Q: The target is a Sel1 domain repeat protein from Desulfatibacillum: MKNPHYMYAQAFRSYKNLAAQGHPEAQRLLGMMYENGQGVPKNYLEASRWYEKAASAGDMGGVVRLGLLHANGRGIPKNFVEGCKLFLIAKDMGYPNAQALLDQLTPKMTAEEVAEANALAEEWAPAAQE

The starting nanobody, numbered sequentially, is: QVQLQESGGGLVQAGGSLRLSCAASGSIPSNNIMGWYRQAPGKEREFVAGINSEGNTVYADSVKGRFTISRDNAKNTVYLQMNSLKPEDTAVYYCAVKDSDSLLDLLDSDPPGAYWGQGTQVTVSS

Folding the sequences together gives this model.
Amino acid sequence: MKNPHYMYAQAFRSYKNLAAQGHPEAQRLLGMMYENGQGVPKNYLEASRWYEKAASAGDMGGVVRLGLLHANGRGIPKNFVEGCKLFLIAKDMGYPNAQALLDQLTPKMTAEEVAEANALAEEWAPAAQE
Amino acid sequence: QVQLQESGGGLVQAGGSLRLSCAASGSIPSNNIMGWYRQAPGKEREFVAGINSEGNTVYADSVKGRFTISRDNAKNTVYLQMNSLKPEDTAVYYCAVKDSDSLLDLLDSDPPGAYWGQGTQVTVSS
């Protein structure tokens, strides 16, 4: 019988090597392995660190997944403004259903918080969109 | 540990309706979110609709107003009523369940730690 732990251990080693080299897709996938506890003990804080690296390198999946950790407060303090900012950035990147993410989050926020998130996303987005 | 079985797929003419069901069994988390996703040939899997244990829902823009998700907590079953079907709705539809209190998690096309069904084919002819 095939042991799924063997497959995850191989994947984790491979993604860790590529992520350390700065490959954004591998950084996102490594973050997912930490989030799921696949090939490594589950660790939301470590997942957030790898998603942040992927997001900084322009990986759209990293942006969305980091936003989810902020919005839900997993491994890092809950922060609706930071979550909303990242979903707005993802929308500009063309993430499918980015508007649905915003529609789920913004009713939990004040108008001032939404405005702050928009302002932060605008500052971040110009360099990433070129 | 958690097993999902979709049913209700089939062939339907454009403008028609179908109702999908997904029964969950096994060690189902008490706080869970359930969702429907779809994958057309040669395309990435995409989110369709989601629902939490309280009955709050979220929909993909492409299906809003045409599809309705609902659930029966006593039966651990989620449903997708699909009306006004279009050929572009043709796909394999997958059910998912996740141990989460946040519908936001379902808006990931591959939610971390979700359990998946094997899928049911929906084909909409023009």

A: All structures and binding outcomes here are computed rather than measured.

Q: The first design is L103Y, in the binder's CDR3 loop, where Leu103 rests against the target's Gln104. What happens?

A: Computed binding goes down sharply, and the model cannot place the nanobody reliably. The larger aromatic ring may not fit, though there are no dependable contacts to show it. The starting design remains the baseline.

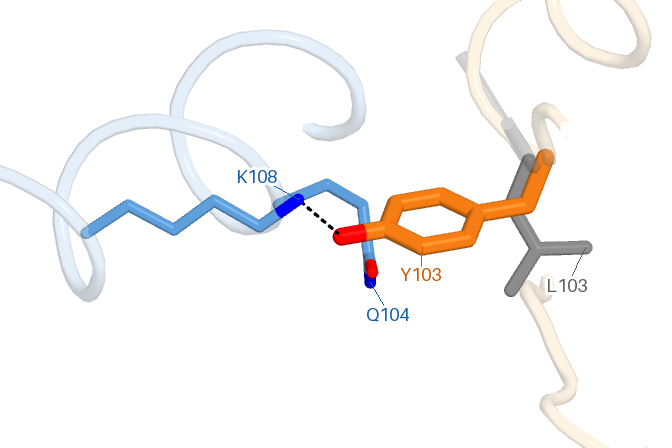
L103Y beside the target's Gln104 and Lys108, with the old side chain gray, the new one orange and target residues blue. Dashes in these pictures mark polar contacts in a single prediction; the text goes by what most predictions agree on, which may be fewer bonds.

Q: What about N52T with D110E? The binder's Asn52, in CDR2, has no stable contact, while Asp110, in CDR3, makes a backbone hydrogen bond with the target's Arg65.

A: The pair is predicted to bind worse and is dropped. Thr52 stays off the target and Glu110 keeps the backbone bond, so the contacts do not explain the decline.

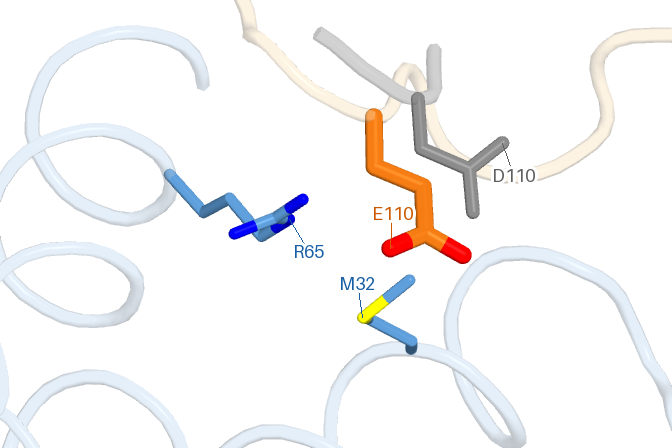
D110E with the target's Met32 and Arg65.

Q: Next come L104E and P112E, both in CDR3. The binder's Leu104 nestles against the target's Phe87, Leu101 and Gln104, and Pro112 lies against its Glu35 and Arg65.

A: These are predicted to destabilize the complex greatly, so the baseline stands. Glu104 touches the target's Leu68 and Gln104 and forms a salt bridge with Lys108, but leaves Phe87 and Leu101. Glu112 shifts to the target's Asn36, and the binder's Ser100 and Gly113 lose hydrogen bonds to Arg74 and Asn36. A salt bridge may be poor payment for hydrophobic packing, although either mutation could be responsible.

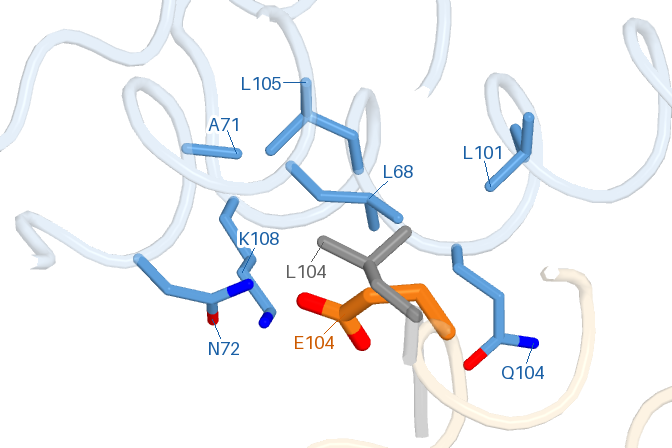
L104E among the target's Leu68, Ala71, Asn72, Leu101, Gln104, Leu105 and Lys108.

Q: And D101F with L104Y? The binder's Asp101, in CDR3, has no steady partner, and Leu104 sits in that same largely hydrophobic patch.

A: The design is predicted to bind far worse and is set aside. No trustworthy binding arrangement emerges. Two added rings might crowd or reshape the loop, but their effects cannot be separated here.

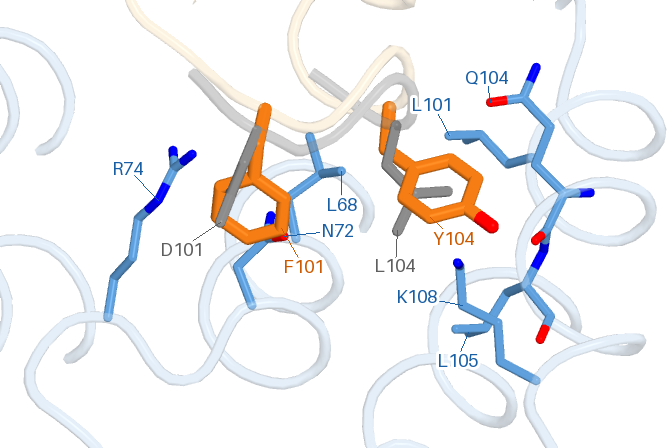
L104Y and D101F with the target's Leu68, Asn72, Arg74, Leu101, Gln104, Leu105 and Lys108.

Q: How does D101L fare alone, again replacing that unpartnered aspartate?

A: Computed binding goes down, and Asp101 stays. The leucine finds no lasting contact either, so there is no direct explanation. One possibility is that a negative charge helps near the target's Arg74 even without a steady salt bridge.

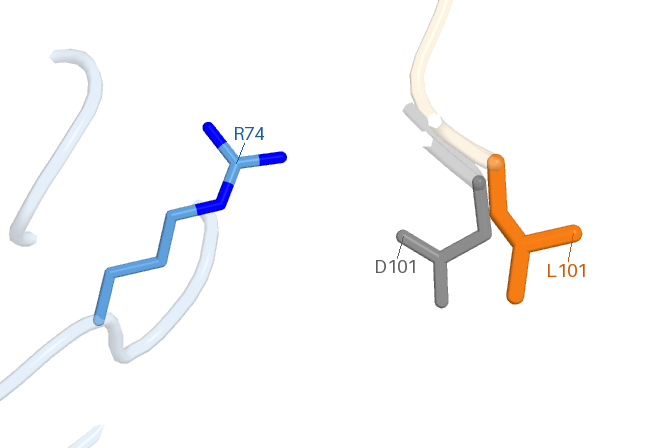
D101L near the target's Arg74.

Q: Then there is S109D, in CDR3, where the binder's Ser109 only grazes the target's Tyr95.

A: This is predicted to stabilize the complex, and it becomes the baseline. Asp109 makes a backbone hydrogen bond with Tyr95. That bond, and perhaps added negative charge near the target's Arg65, plausibly outweighs a new close approach between two positive residues, the binder's Lys98 and the target's Arg74.

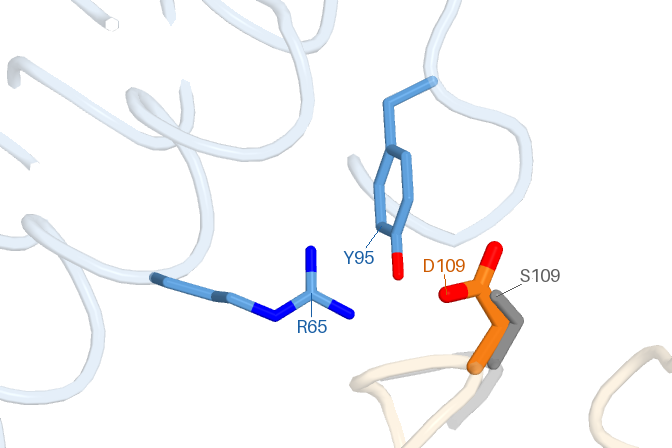
S109D with the target's Arg65 and Tyr95.

Q: What do D110E and P111L do on that baseline? The binder's Asp110 now just brushes the target's Met32 and Arg65, and neighboring Pro111 has no regular contact.

A: Computed binding goes up, and both are carried forward. Glu110 forms salt bridges with the target's Arg28 and Arg65, while Leu111 stays off the surface. The binder's Lys98 no longer crowds Arg74, and Pro112 loses touch with the target's Glu35. Glutamate's longer reach may help, but D110E also appeared in the unfavorable pair with N52T. The gain could depend on Asp109, or on a loop loosened by removing proline.

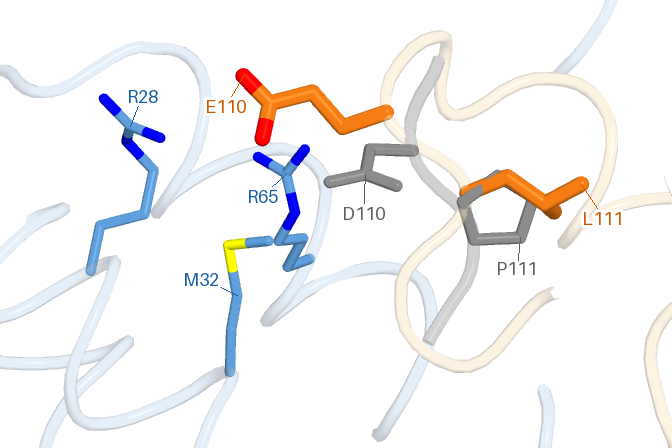
D110E and P111L with the target's Arg28, Met32 and Arg65.

Q: Now take L104Y by itself. In the baseline, the binder's Leu104 leans on the target's Leu101 and Gln104.

A: It is predicted to bind worse, so leucine stays. Tyr104 keeps those contacts, adds the target's Ala71 and Leu105, and hydrogen bonds to Lys108. Elsewhere, the binder's Thr57 and Asp61 reach the target's Gln104 and Gln99, but Asp61 also nears the like-charged Asp103. The binder's Ser100 loses its bond to Arg74, and Glu110 its salt bridge to Arg65. The ring seems to gain local contacts at the price of shifting the wider interface.

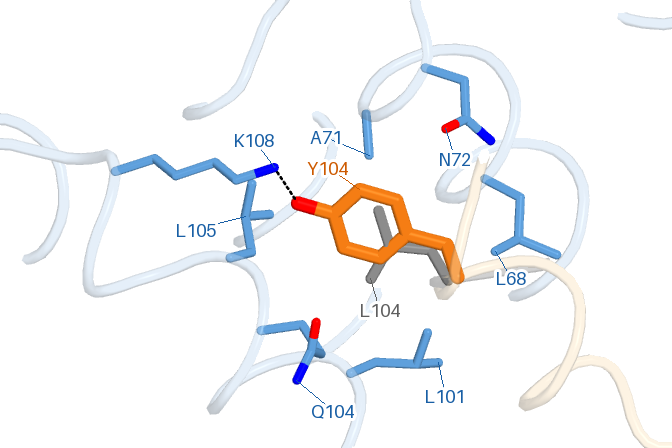
L104Y among the target's Leu68, Ala71, Asn72, Leu101, Gln104, Leu105 and Lys108.

Q: What about D109E with G113I? The binder's Asp109 has its backbone bond with the target's Tyr95 and a hydrogen bond to Asn97. Gly113, also in CDR3, scarcely meets the target's Asn36.

A: Computed binding goes down steeply, and neither is kept. Glu109 retains the backbone bond and lies against Tyr95 but loses Asn97, while Ile113 rests on Asn36. The binder's Leu107 also loses both its backbone bond and its packing with Asn97, although Thr57, Asp61 and Leu103 gain contacts. The longer acid may disturb this stretch, or the loop may need glycine's flexibility.

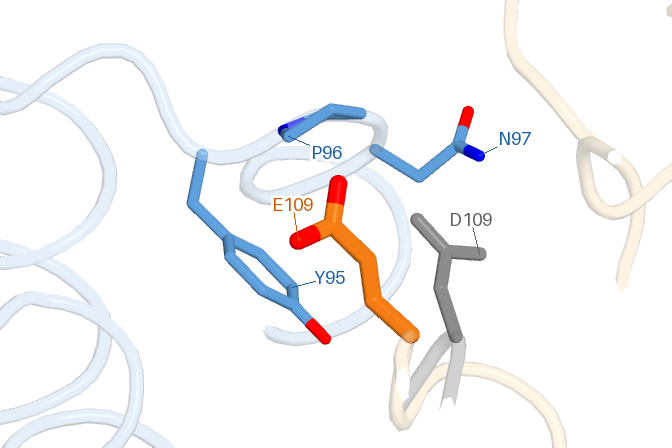
D109E with the target's Tyr95, Pro96 and Asn97.

Q: The next design is S102T, in CDR3, where the binder's Ser102 hydrogen bonds to the target's Asn72.

A: The mutation is predicted to destabilize the complex and is left out. Thr102 only skims the target's Asn72 and Arg74. The binder's Ser100 loses its bond to Arg74 too, while Leu103 settles against the target's Gln104. Threonine keeps the hydroxyl, but its extra methyl probably spoils the bonding geometry in a tight spot.

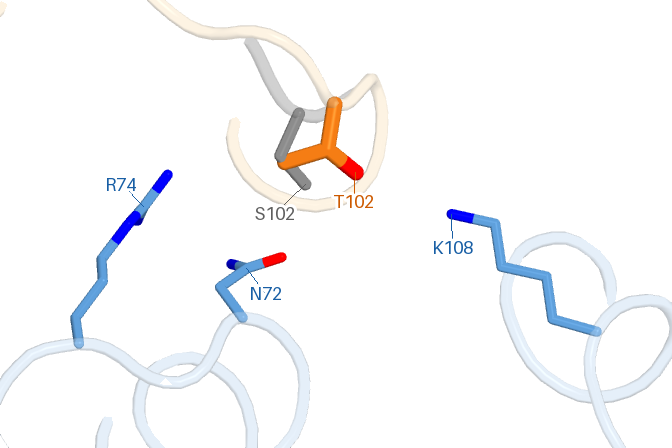
S102T with the target's Asn72, Arg74 and Lys108.

Q: And S102Q with D105Q? Both binder residues hydrogen bond to the target's Asn72, and Asp105 also forms a salt bridge with its Arg74.

A: This design is predicted to bind much worse, leaving the baseline unchanged. The model settles on no dependable complex. Glutamine is longer than either original and lacks aspartate's charge, so poor fit, a lost salt bridge or both could be the cause.

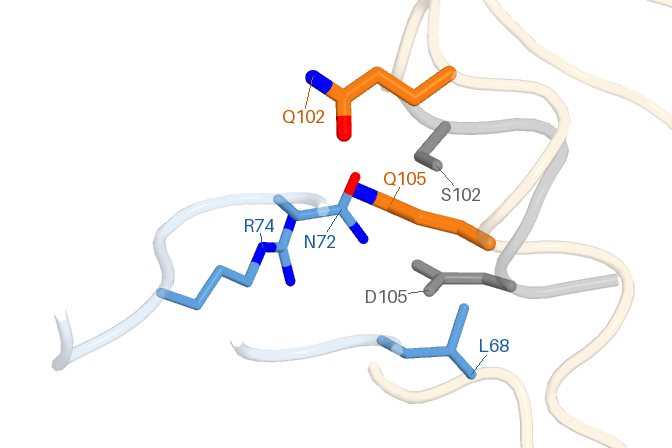
D105Q and S102Q with the target's Leu68, Asn72 and Arg74.

Q: How about K98Y with D109T? The binder's Lys98, early in CDR3, has no steady contact, while Asp109 bonds to the target's Tyr95 and Asn97.

A: Computed binding goes down a long way, and the pair is dropped. Tyr98 finds no partner. Thr109 keeps the backbone bond and presses on Tyr95, but loses Asn97. The binder's Thr57 and Pro112 gain contacts, and its Asp61 approaches the target's like-charged Asp103. Losing aspartate at 109 may be costly, though Tyr98 could also alter the loop's shape.

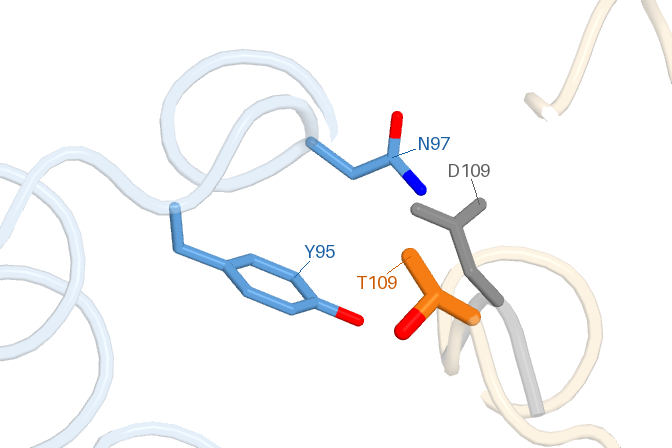
D109T with the target's Tyr95 and Asn97.

Q: Next are D101S and S102R. The binder's Asp101 lightly touches the target's Arg74, and Ser102 bonds to its Asn72.

A: Together they are predicted to destabilize the complex severely, so neither stays. The nanobody's placement is too uncertain to read contacts from. Removing an acid and adding a bulky positive residue beside the target's Arg74 would plausibly cause both repulsion and crowding.

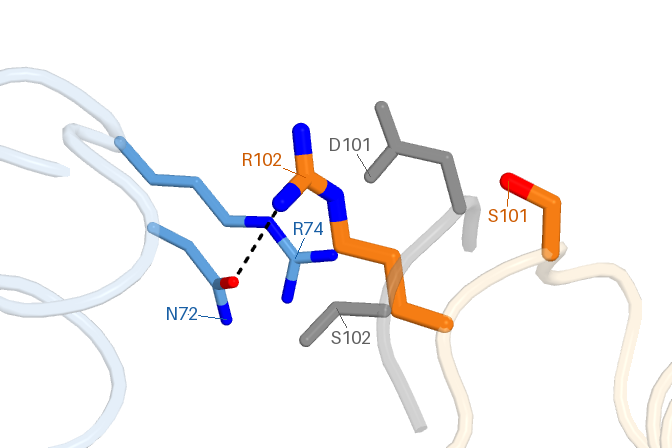
S102R and D101S with the target's Asn72 and Arg74.

Q: What happens with D99E and P112K? The binder's Asp99, in CDR3, has no stable contact, and Pro112 now rests on the target's Met32.

A: The design is predicted to bind better and becomes the baseline. Glu99 stays off the target, while Lys112 lies against its Asn36. The binder's Asp109 gains a salt bridge with Arg65, and Thr57 a backbone bond with the target's Gln104. In exchange, the binder's Ser100, Asp105 and Asp109 lose hydrogen bonds to Arg74, Asn72 and Asn97 respectively, and Asp61 nears the target's Asp103. The loop may be resettling more favorably around Arg65, but neither mutation can be credited alone.

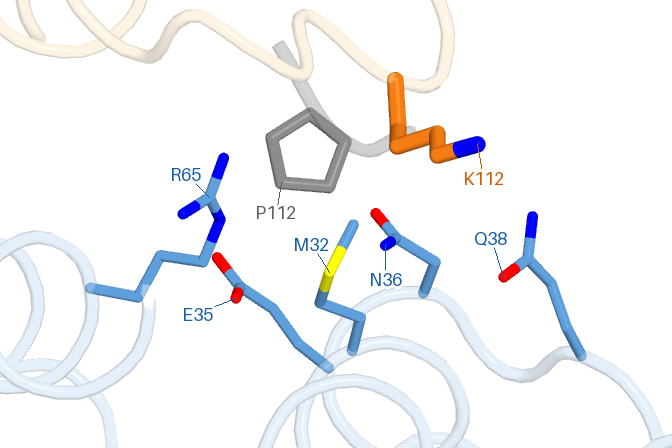
P112K with the target's Met32, Glu35, Asn36, Gln38 and Arg65.

Q: And S102T with L103Y? The binder's Ser102 still bonds to the target's Asn72, and Leu103 hardly touches its Gln104.

A: Computed binding goes down sharply, and the baseline holds. No reliable arrangement is found. Each mutation was unfavorable alone on an earlier baseline, which suggests that this stretch tolerates added bulk poorly.

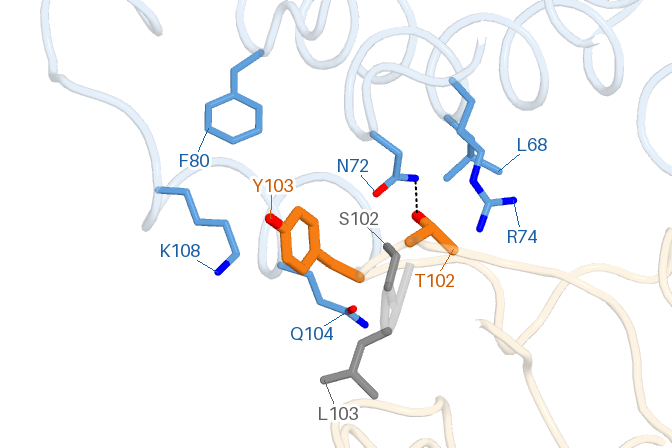
L103Y and S102T with the target's Leu68, Asn72, Arg74, Phe80, Gln104 and Lys108.

Q: Which design is best overall?

A: The one carrying D99E, S109D, D110E, P111L and P112K. It is predicted to bind far better than the start, with a confidently modelled interface: QVQLQESGGGLVQAGGSLRLSCAASGSIPSNNIMGWYRQAPGKEREFVAGINSEGNTVYADSVKGRFTISRDNAKNTVYLQMNSLKPEDTAVYYCAVKESDSLLDLLDDELKGAYWGQGTQVTVSS

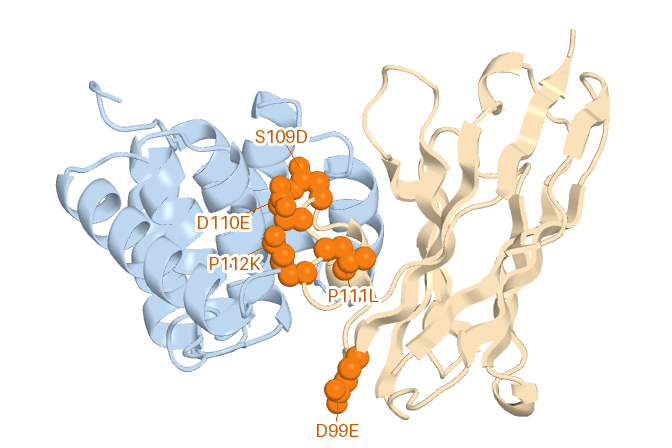
The whole final complex, with the target pale blue, the binder pale orange and side chains that differ from the start as orange spheres.

Q: What does this target want from a binder?

A: The predictions favor an acidic CDR3 with compact hydrophobic anchors. The binder's Asp101 and Asp105 pair with the target's Arg74, while Asp108 and Asp109 pair with its Arg65, which Glu110 also touches. A small hydroxyl, Ser102, suits the target's Asn72. The binder's Leu104 covers the target's Leu101 and Gln104, and Leu107 rests on Asn97, Ala100 and Leu101, with backbone bonds to Tyr95 and Asn97. Outside CDR3, the binder's Thr57 and Val58 meet the target's Gln104, and framework Lys64 pairs with its Asp103. Several of these positions, including 107 and 108, were never varied, so their value is inferred from contacts.

The predictions disfavor enlarging the binder's Ser102, putting tyrosine at 103 or 104, and removing acids near the target's arginines. Replacing the binder's prolines at 111 and 112 accompanies predicted gains, though only in paired mutations. Extra local contacts are no guarantee of improvement when the rest of the loop loses its hold.